Antibody mutations against a Streptomyces SLT domain protein

A phenylalanine in a loop, with an aspartate nearby on either side in the sequence, marks this site on a transglycosylase SLT domain-containing protein from Streptomyces. The binder is an antibody Fv, numbered sequentially along each chain. All structures and binding effects described here are computed, and none is measured.

Target: MRRRIRAVFIEAPDRAVAIADCQSFLDPPHILPNINGTRNWGLFQISDARLKELGGTPGKALDPEWNIHAAKRLWSRDRDFGDWPHCDRAFRGSPSPSPSP

Starting design: VH: EVQLQESGPSLVKPSQTLSLTCSVTGDEDTDISASWIRKFPGNKLEYMGYILLAGETNYHPSLKSRISITRDTSKNQHYLQLSSVTTEDTATYYCANGNFLYWGEGTLVTVSA VL: DIVLTQSPATLSVTPGDSVSLSCRASQSIITNLHWYQQKSHESPRLLIKYATQSLSGIPSRFSGSGSGTDFTLSINSVETEDFGMYFCQQRLNRLFTFGGGTKLEIK

Here is the predicted structure of the unmutated complex.
């Protein structure tokens, strides 16, 4: 899994792997609910809203190849990991035992 | 393929700090996220905590005041410290990778006076 | 807190019997339910991930089903090597709670 992520995220390979590790523990079938009833899907935890923007489905989002490329497309908008703010913030700074506000 | 191995003392006295090492080897990327799990007498499993690739930790709330999980990426080692142990901390301690696919063999730690 | 309740606590069976092990979550975990086997003096072994997905090398007699709060591990025609402890685990939240386990033992 790590090698496949690095091959797509050539600009920031180690950070992309660390984001997916934080989001899903590098497990493609991972699904998490949000409080508002929406869900996040797969390796990079792509939201229902982002799936609609990308023309995806829950089934596609659980496919690792589709998920990685979808995440790369989202990353490419601003060339940063801003779509994953919690996991990105955690990897820019020091380790924290609890989240800040 | 990745292999994990726990090491440390098998006997610890009450009130002391239990310190264990998880060594990671293999022919793949050995820079892993790691979790610590213990099995009590009576076959009860308890997740203790994890450390992510970037060093962010998460601890089970029941242990949060006594537990520390750290790593040394240059040695491919992860460390567990559990302070102020009691006889109720007697268990077999395991390390595992982040998705629980690879587990160490486990090490029995007995807390006894 | 997510509580996983496994039942029964003990199953005594003869080799060749088919059995079902139950795991119930106190709240919906969607499909974030994982099954482990642990034989005496061994580490836990992941059998089924995400409720239904068998790991490579797991015998086909093991299957998982369920979603939401009710999950089942089925063993079709138990073999002598299958005796041991079976645990479910939730991974919906980052507390990774385990169930209390089911002991599968020879009758």
């Amino acid at each position: 899994m790590r090698r496949r992520i690095r091959a797509v995220f050539i600009e920031a390979p180690d950070r992309a792997v660390a984001i997916a590790d934080c989001q899903s523990f590098l497990d493609p079938p991972h699904i998490l609910p949000n409080i508002n009833g929406t869900r996040n899907w797969g390796l990079f935890q792509i939201s229902d809203a982002r799936l609609k923007e990308l023309g995806g489905t829950p089934g596609k989002a659980l496919d690792p190849e589709w998920n990685i490329h979808a995440a790369k497309r989202l990353w490419s908008r601003d060339r940063d990991f801003g779509d994953w703010p919690h996991c990105d913030r955690a990897f820019r700074g020091s380790p924290s035992p609890s989240p800040s506000p | 393929e990745v292999q994990l191995q726990e090491s440390g003392p098998s006997l610890v006295k009450p009130s002391q700090t239990l310190s264990l090492t998880c060594s990671v080897t293999g022919d793949e990327d050995t820079d892993i996220s790691a979790s610590w799990i213990r099995k009590f007498p009576g076959n009860k499993l308890e997740y203790m905590g994890y450390i992510l690739l970037a060093g962010e930790t998460n601890y089970h709330p029941s242990l949060k005041s006594r537990i520390s999980i750290t790593r040394d990426t240059s040695k491919n080692q992860h460390y567990l410290q559990l302070s102020s142990v009691t006889t109720e901390d007697t268990a077999t301690y395991y390390c595992a990778n982040g998705n629980f696919l690879y587990w160490g063999e486990g090490t029995l730690v007995t807390v006894s006076a | 807190d997510i509580v996983l309740t496994q039942s029964p606590a003990t199953l005594s069976v003869t080799p060749g019997d088919s059995v079902s092990l139950s795991c119930r979550a106190s709240q919906s975990i969607i499909t974030n339910l994982h099954w482990y086997q642990q034989k005496s003096h061994e580490s836990p072994r992941l059998l089924i991930k995400y409720a239904t997905q068998s790991l490579s090398g797991i015998p086909s007699r093991f299957s998982g089903s369920g979603s939401g709060t009710d999950f089942t591990l089925s063993i079709n025609s138990v073999e002598t090597e299958d005796f041991g402890m079976y645990f479910c685990q939730q991974r919906l939240n980052r507390l990774f709670t385990f169930g209390g386990g089911t002991k599968l033992e020879i009758k």

At the outset, both antibody chains surround that phenylalanine, target Phe25. The heavy chain also meets helical target residues, including Arg2 and Asp21, while the light chain follows the target from Asp27 to Pro33. Each step mutates the working design, the best so far, and is compared with it.

1. The binder bearing light-chain Ile30→Pro/Gln53→Leu is predicted to stick to the target better than the starting design. In CDR-L1, Ile30 rests against target Pro33 and Arg39, whereas proline only grazes Pro33. In CDR-L2, leucine keeps glutamine's contact with target Pro29 and may suit that nonpolar ring better, though neither mutation is tested alone. Both enter the working design.

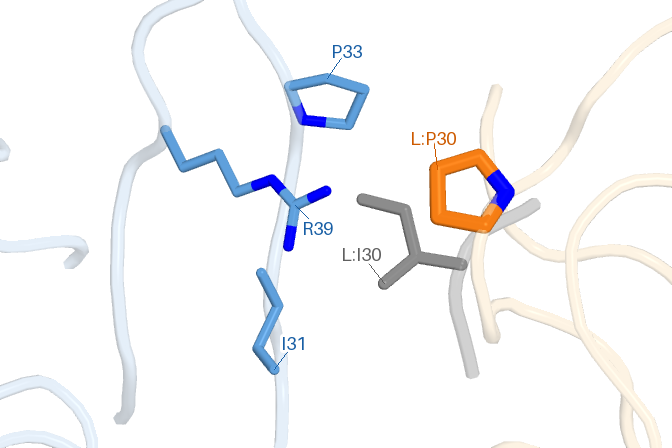
Light-chain Ile30→Pro near target Ile31, Pro33 and Arg39, with the old side chain gray, the new one orange and target residues blue. These views use one predicted model apiece and draw its polar contacts as dashes; a bond that most other predictions lack is treated as absent in the text.

2. Introduce heavy-chain Ile32→Asp/light-chain Arg94→Met and what you get is a steep decline in predicted binding. Arg94, in CDR-L3, hydrogen-bonds to the backbone of target Cys22 and lies against Phe25; methionine holds neither contact. In CDR-H1, Asp32 trades a faint touch on target Arg2 for likely repulsion from Asp21. A new salt bridge from heavy-chain Glu28 to target Arg3 does not compensate.

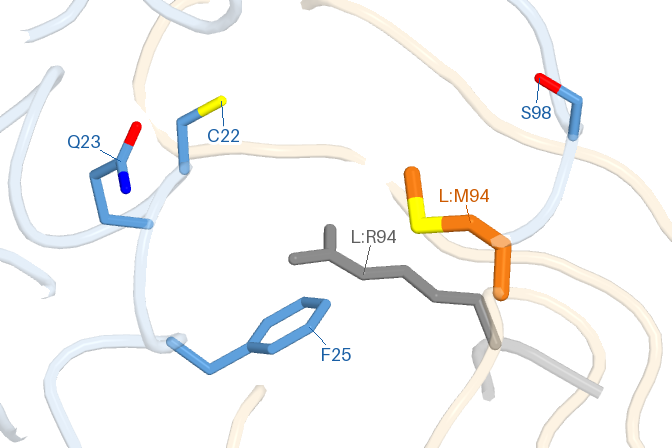
Light-chain Arg94→Met near target Cys22, Gln23 and Phe25.

3. As far as modelled binding goes, heavy-chain Ala54→Lys/light-chain Lys49→Phe is highly detrimental. Ala54, in CDR-H2, sits against target Phe91, and framework Lys49 forms a salt bridge with target Asp27. The variant cannot be placed reliably, but lysine may crowd a nonpolar spot, and phenylalanine cannot pair with a charge.

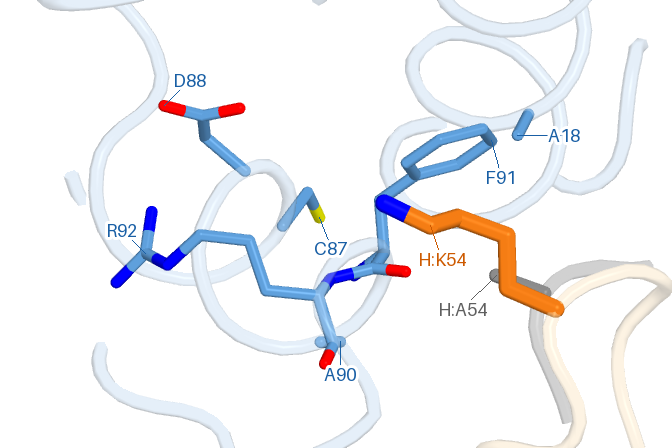
Heavy-chain Ala54→Lys, laid onto the earlier design's pose, near target Ala18, Ala90 and Phe91.

4. If the binder undergoes heavy-chain Leu53→Asn/light-chain Arg91→Thr, its complex is expected to form less readily. In CDR-H2, Asn53 keeps the backbone hydrogen bond to target Asp21 but loses leucine's packing against Arg2 and Asp21. In CDR-L3, Thr91 gives up a salt bridge to target Asp27 and merely brushes Leu32. Either loss could be responsible.

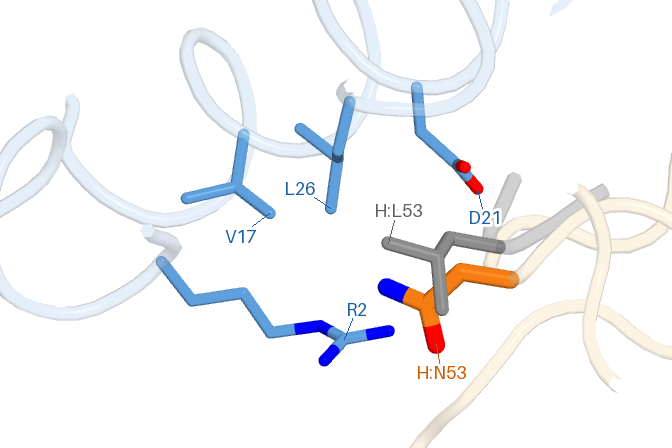
Heavy-chain Leu53→Asn near target Arg2, Val17 and Asp21.

5. In this binder, heavy-chain Ser33→Gln/Leu53→Phe sharply reduces predicted binding. Gln33, in CDR-H1, preserves serine's hydrogen bond to target Asp21, and Phe53 keeps leucine's contacts while reaching target Leu26. Heavy-chain Asp31 even gains a salt bridge to target Arg2, and heavy-chain Leu52 now touches Asp21. The contacts do not explain the decline, although the added bulk may strain the fit.

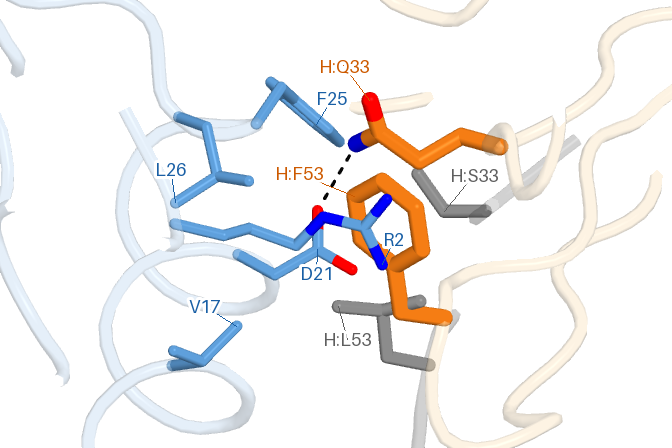
Heavy-chain Ser33→Gln/Leu53→Phe near target Arg2, Asp21, Phe25 and Leu26.

6. The binder bearing heavy-chain Leu52→Ala/Leu53→Phe is predicted to stick far worse than the working design. Leu52, in CDR-H2, covers target Cys22 and Phe25, and alanine is probably too short to do so. With no trustworthy model of the complex, the phenylalanine's share is unknown.

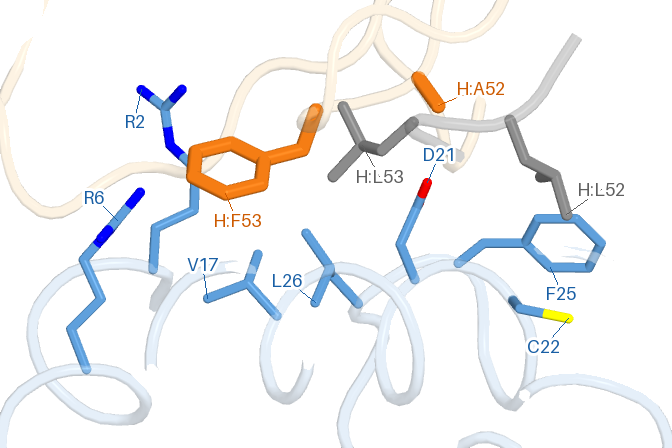
Heavy-chain Leu52→Ala/Leu53→Phe near target Asp21, Cys22 and Phe25.

7. Introduce heavy-chain Leu53→Tyr/light-chain Phe96→Asp and you get a large drop in computed binding. Tyr53 retains leucine's contacts, reaches target Val17 and hydrogen-bonds to Arg6, while light-chain Pro30 settles against target Pro33. In CDR-L3, however, Asp96 abandons target Phe25. Replacing an aromatic partner with a charge plausibly outweighs the additions.

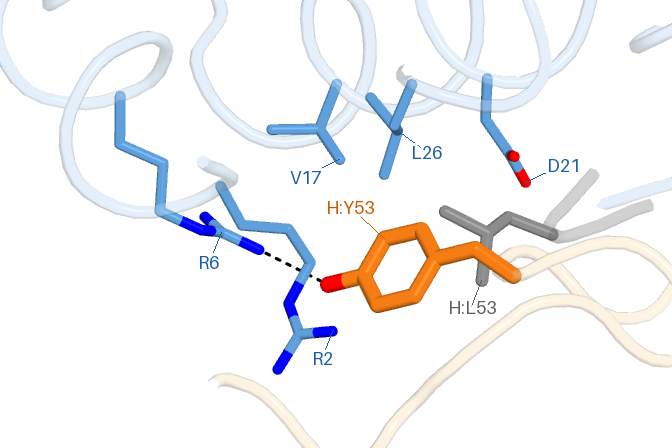
Heavy-chain Leu53→Tyr near target Arg2, Arg6, Val17 and Asp21.

8. For predicted binding, heavy-chain Tyr50→Leu/Leu53→Arg is strongly detrimental. Tyr50, in CDR-H2, lies against target Phe25, and leucine lacks its broad ring. Arg53 would bring positive charge near target Arg2. Both explanations are tentative, since the variant's position on the target is uncertain.

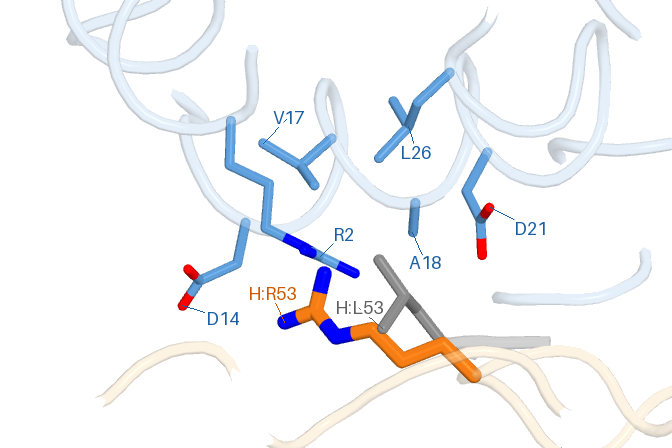
Heavy-chain Leu53→Arg near target Arg2, Asp14 and Asp21.

9. If the binder undergoes heavy-chain Ser33→Tyr/light-chain Arg94→Asp, the complex is expected to form much less readily. No dependable arrangement emerges. Tyrosine may be too large for serine's place beside target Asp21, and aspartate has neither arginine's reach toward target Phe25 nor its hydrogen-bond donors for the Cys22 backbone.

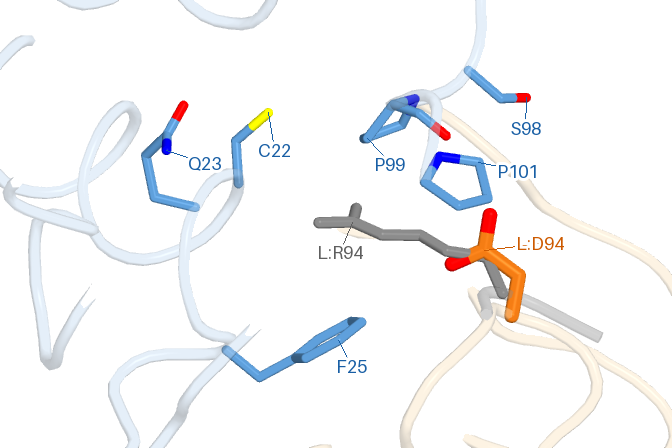
Light-chain Arg94→Asp near target Cys22, Gln23 and Phe25.

10. Here, heavy-chain Gly98→Gln/light-chain Leu92→Phe reduces modelled binding. In CDR-H3, glutamine presses against target Phe25, which glycine scarcely reaches. In CDR-L3, phenylalanine meets target Pro33 just as leucine does. The contacts offer no clear cause, but glycine's small size or backbone freedom may matter.

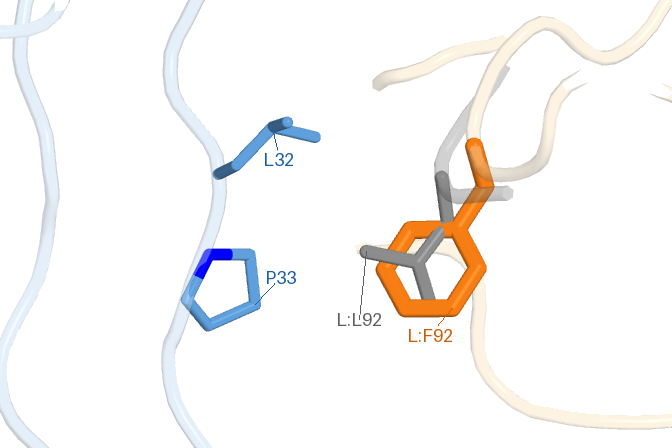
Light-chain Leu92→Phe beside target Leu32 and Pro33.

11. The binder bearing light-chain Ile29→Val/Asn93→Thr is predicted to stick better than the working design. Neither position, in CDR-L1 and CDR-L3 respectively, touches the target consistently before or after. Any benefit is presumably indirect, perhaps through loop shape. Both mutations are carried forward.

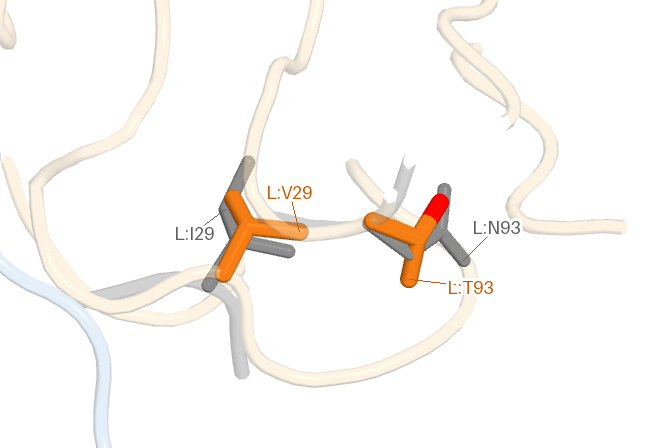
Light-chain Ile29→Val/Asn93→Thr, with no target residue close enough to be drawn.

12. Introduce heavy-chain Leu53→Met/light-chain Phe96→Met and the result is a steep fall in predicted binding. Met53 keeps its hold on target Asp21 but exchanges Arg2 for Val17, and Met96 still meets target Phe25. Elsewhere, heavy-chain Asp31 loses its hydrogen bond to target Arg2, light-chain Asn32 loses its bond to the target Ile31 backbone, and light-chain Arg94 leaves Phe25. The flexible methionines may support the surrounding interface less well.

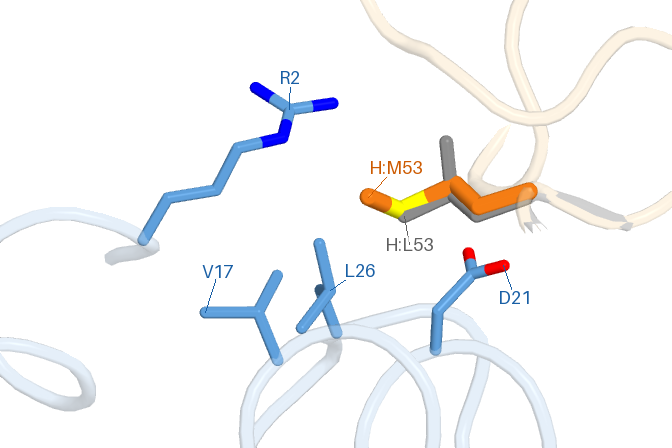
Heavy-chain Leu53→Met near target Arg2, Val17 and Asp21.

13. As far as computed binding goes, heavy-chain Leu53→Trp/light-chain Arg94→Leu is very detrimental. The complex cannot be modelled with assurance. Tryptophan may overfill the space by target Arg2 and Asp21, and leucine's side chain cannot hydrogen-bond to the target Cys22 backbone as arginine can.

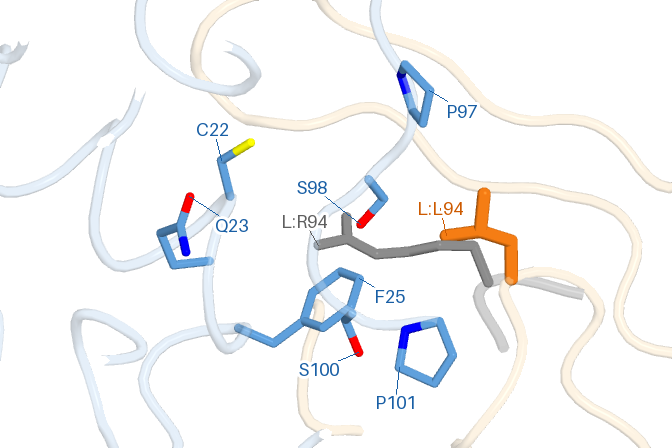
Light-chain Arg94→Leu near target Cys22, Gln23 and Phe25.

14. If the binder undergoes heavy-chain Ile32→Asp/light-chain Leu92→Pro, its complex is predicted to form far less readily. This time Asp32 makes a salt bridge with target Arg2, but it again lies near the like charge of Asp21. Pro92 maintains the contact with target Pro33, yet light-chain Arg94 comes away from Phe25, possibly because proline reshapes their shared loop.

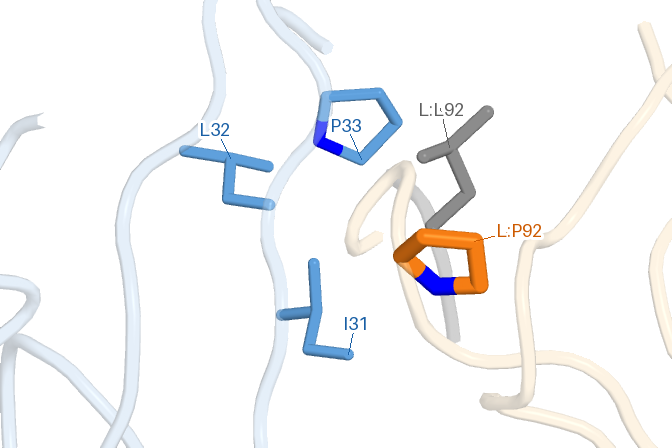
Light-chain Leu92→Pro near target Ile31, Leu32 and Pro33.

15. In this binder, light-chain Pro30→Ser/Thr31→Asn boosts predicted binding. Ser30 nestles against target Pro33, which proline only skims, while Asn31, like threonine, hardly reaches target Ile31. A more pliable CDR-L1 may seat better. The gain comes even though light-chain Arg91 loses its salt bridge to target Asp27, suggesting that this bridge is dispensable. Both mutations join the working design.

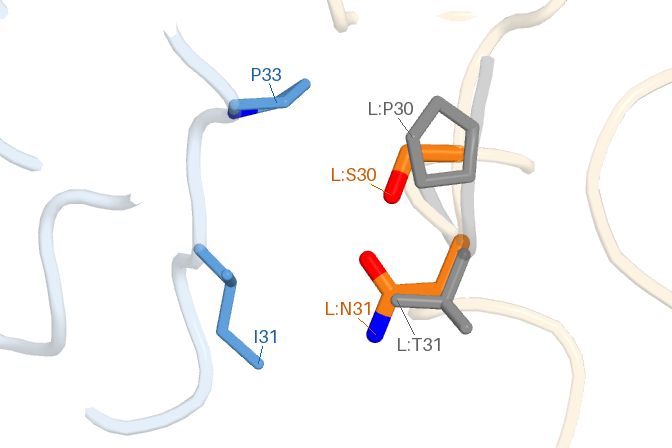
Light-chain Pro30→Ser/Thr31→Asn beside target Ile31 and Pro33.

16. The binder bearing light-chain Lys49→Tyr/Tyr50→Ser is expected to stick much worse than the working design. Tyr50, in CDR-L2, hydrogen-bonds to target Asp27 and His30 and lies across both and Pro29. Serine is unlikely to span that patch, and Tyr49 lacks lysine's charge for Asp27. The variant's own contacts remain unresolved.

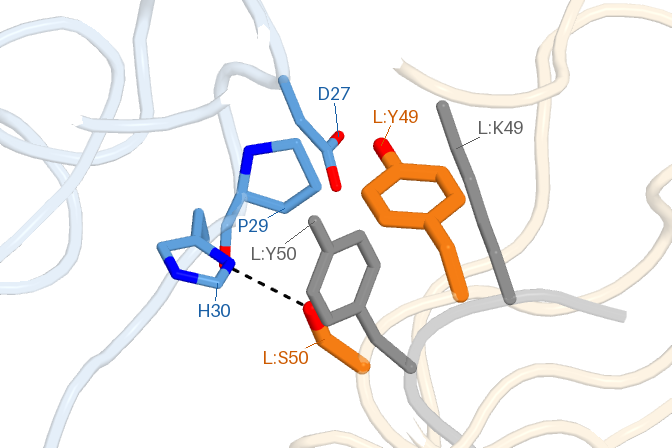
Light-chain Lys49→Tyr/Tyr50→Ser near target Asp27, Pro29 and His30.

17. Introduce heavy-chain Tyr50→Arg/light-chain Leu53→Ile and you get a large decline in modelled binding. Arg50 still meets target Phe25 and adds a salt bridge to Asp21, while Ile53 stays on target Pro29. Heavy-chain Leu53 gains target Ala18, and light-chain Asn32 bonds to target His30. However, heavy-chain Leu52 loses target Phe25 and heavy-chain Asn99 loses Asp27, so the packing around the central loop may be disturbed.

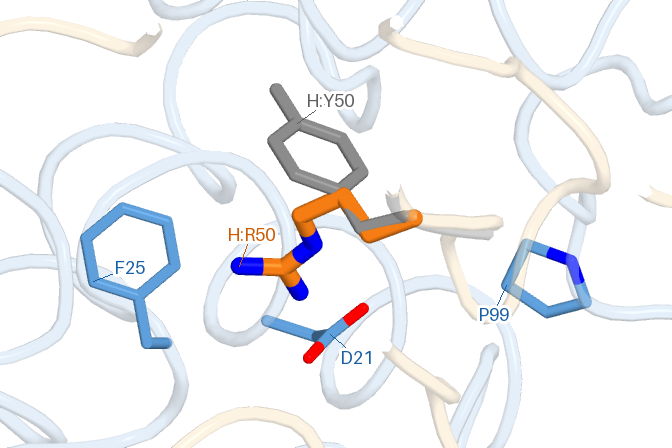
Heavy-chain Tyr50→Arg near target Asp21 and Phe25.

18. For predicted binding, heavy-chain Tyr50→Asn/Leu53→Arg is severely detrimental. As in step 8, no reliable placement results. Asparagine removes an aromatic partner of target Phe25, and arginine replaces a snug nonpolar contact at target Arg2 and Asp21. Their separate effects cannot be distinguished.

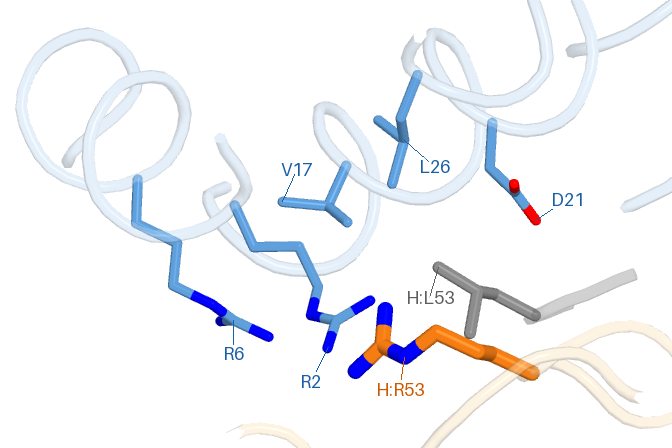
Heavy-chain Leu53→Arg near target Arg2, Arg6 and Asp21.

The best design overall comes from step 15. It differs from the start by light-chain Ile29→Val/Ile30→Ser/Thr31→Asn/Gln53→Leu/Asn93→Thr, has a confidently modelled interface and is predicted to bind far better.

Final design: VH: EVQLQESGPSLVKPSQTLSLTCSVTGDEDTDISASWIRKFPGNKLEYMGYILLAGETNYHPSLKSRISITRDTSKNQHYLQLSSVTTEDTATYYCANGNFLYWGEGTLVTVSA VL: DIVLTQSPATLSVTPGDSVSLSCRASQSVSNNLHWYQQKSHESPRLLIKYATLSLSGIPSRFSGSGSGTDFTLSINSVETEDFGMYFCQQRLTRLFTFGGGTKLEIK

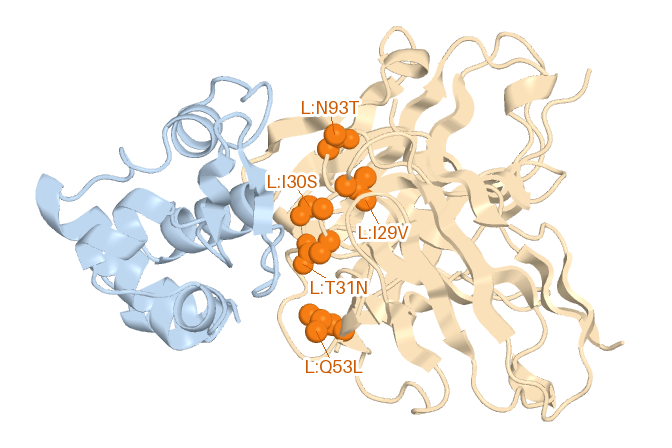
The whole final complex, with the target pale blue, the binder pale orange and side chains that differ from the start as orange spheres.

What does this target want? Because the mutations come in pairs, the preferences at single positions are inferences. Around target Phe25, the predictions favor aromatic rings at heavy-chain Tyr50 and light-chain Phe96, nonpolar bulk at heavy-chain Leu52, and the long light-chain Arg94, which also bonds to the Cys22 backbone. At target Asp21 they favor the small, polar heavy-chain Ser33 and the medium-sized, nonpolar heavy-chain Leu53. Small heavy-chain Ala54 suits target Phe91.

Along target Asp27 to His30, the predictions favor the positive charge of light-chain Lys49 and the ring and hydroxyl of light-chain Tyr50, with light-chain Leu53 on Pro29. Target Pro33 is served by light-chain Ser30 and Leu92.

They disfavor negative charge at heavy-chain position 32, larger side chains near target Asp21, and replacing any of the main partners of Phe25, even when new contacts appear. The predicted gains come from light-chain mutations at the rim of the interface or just behind it, with the core left intact.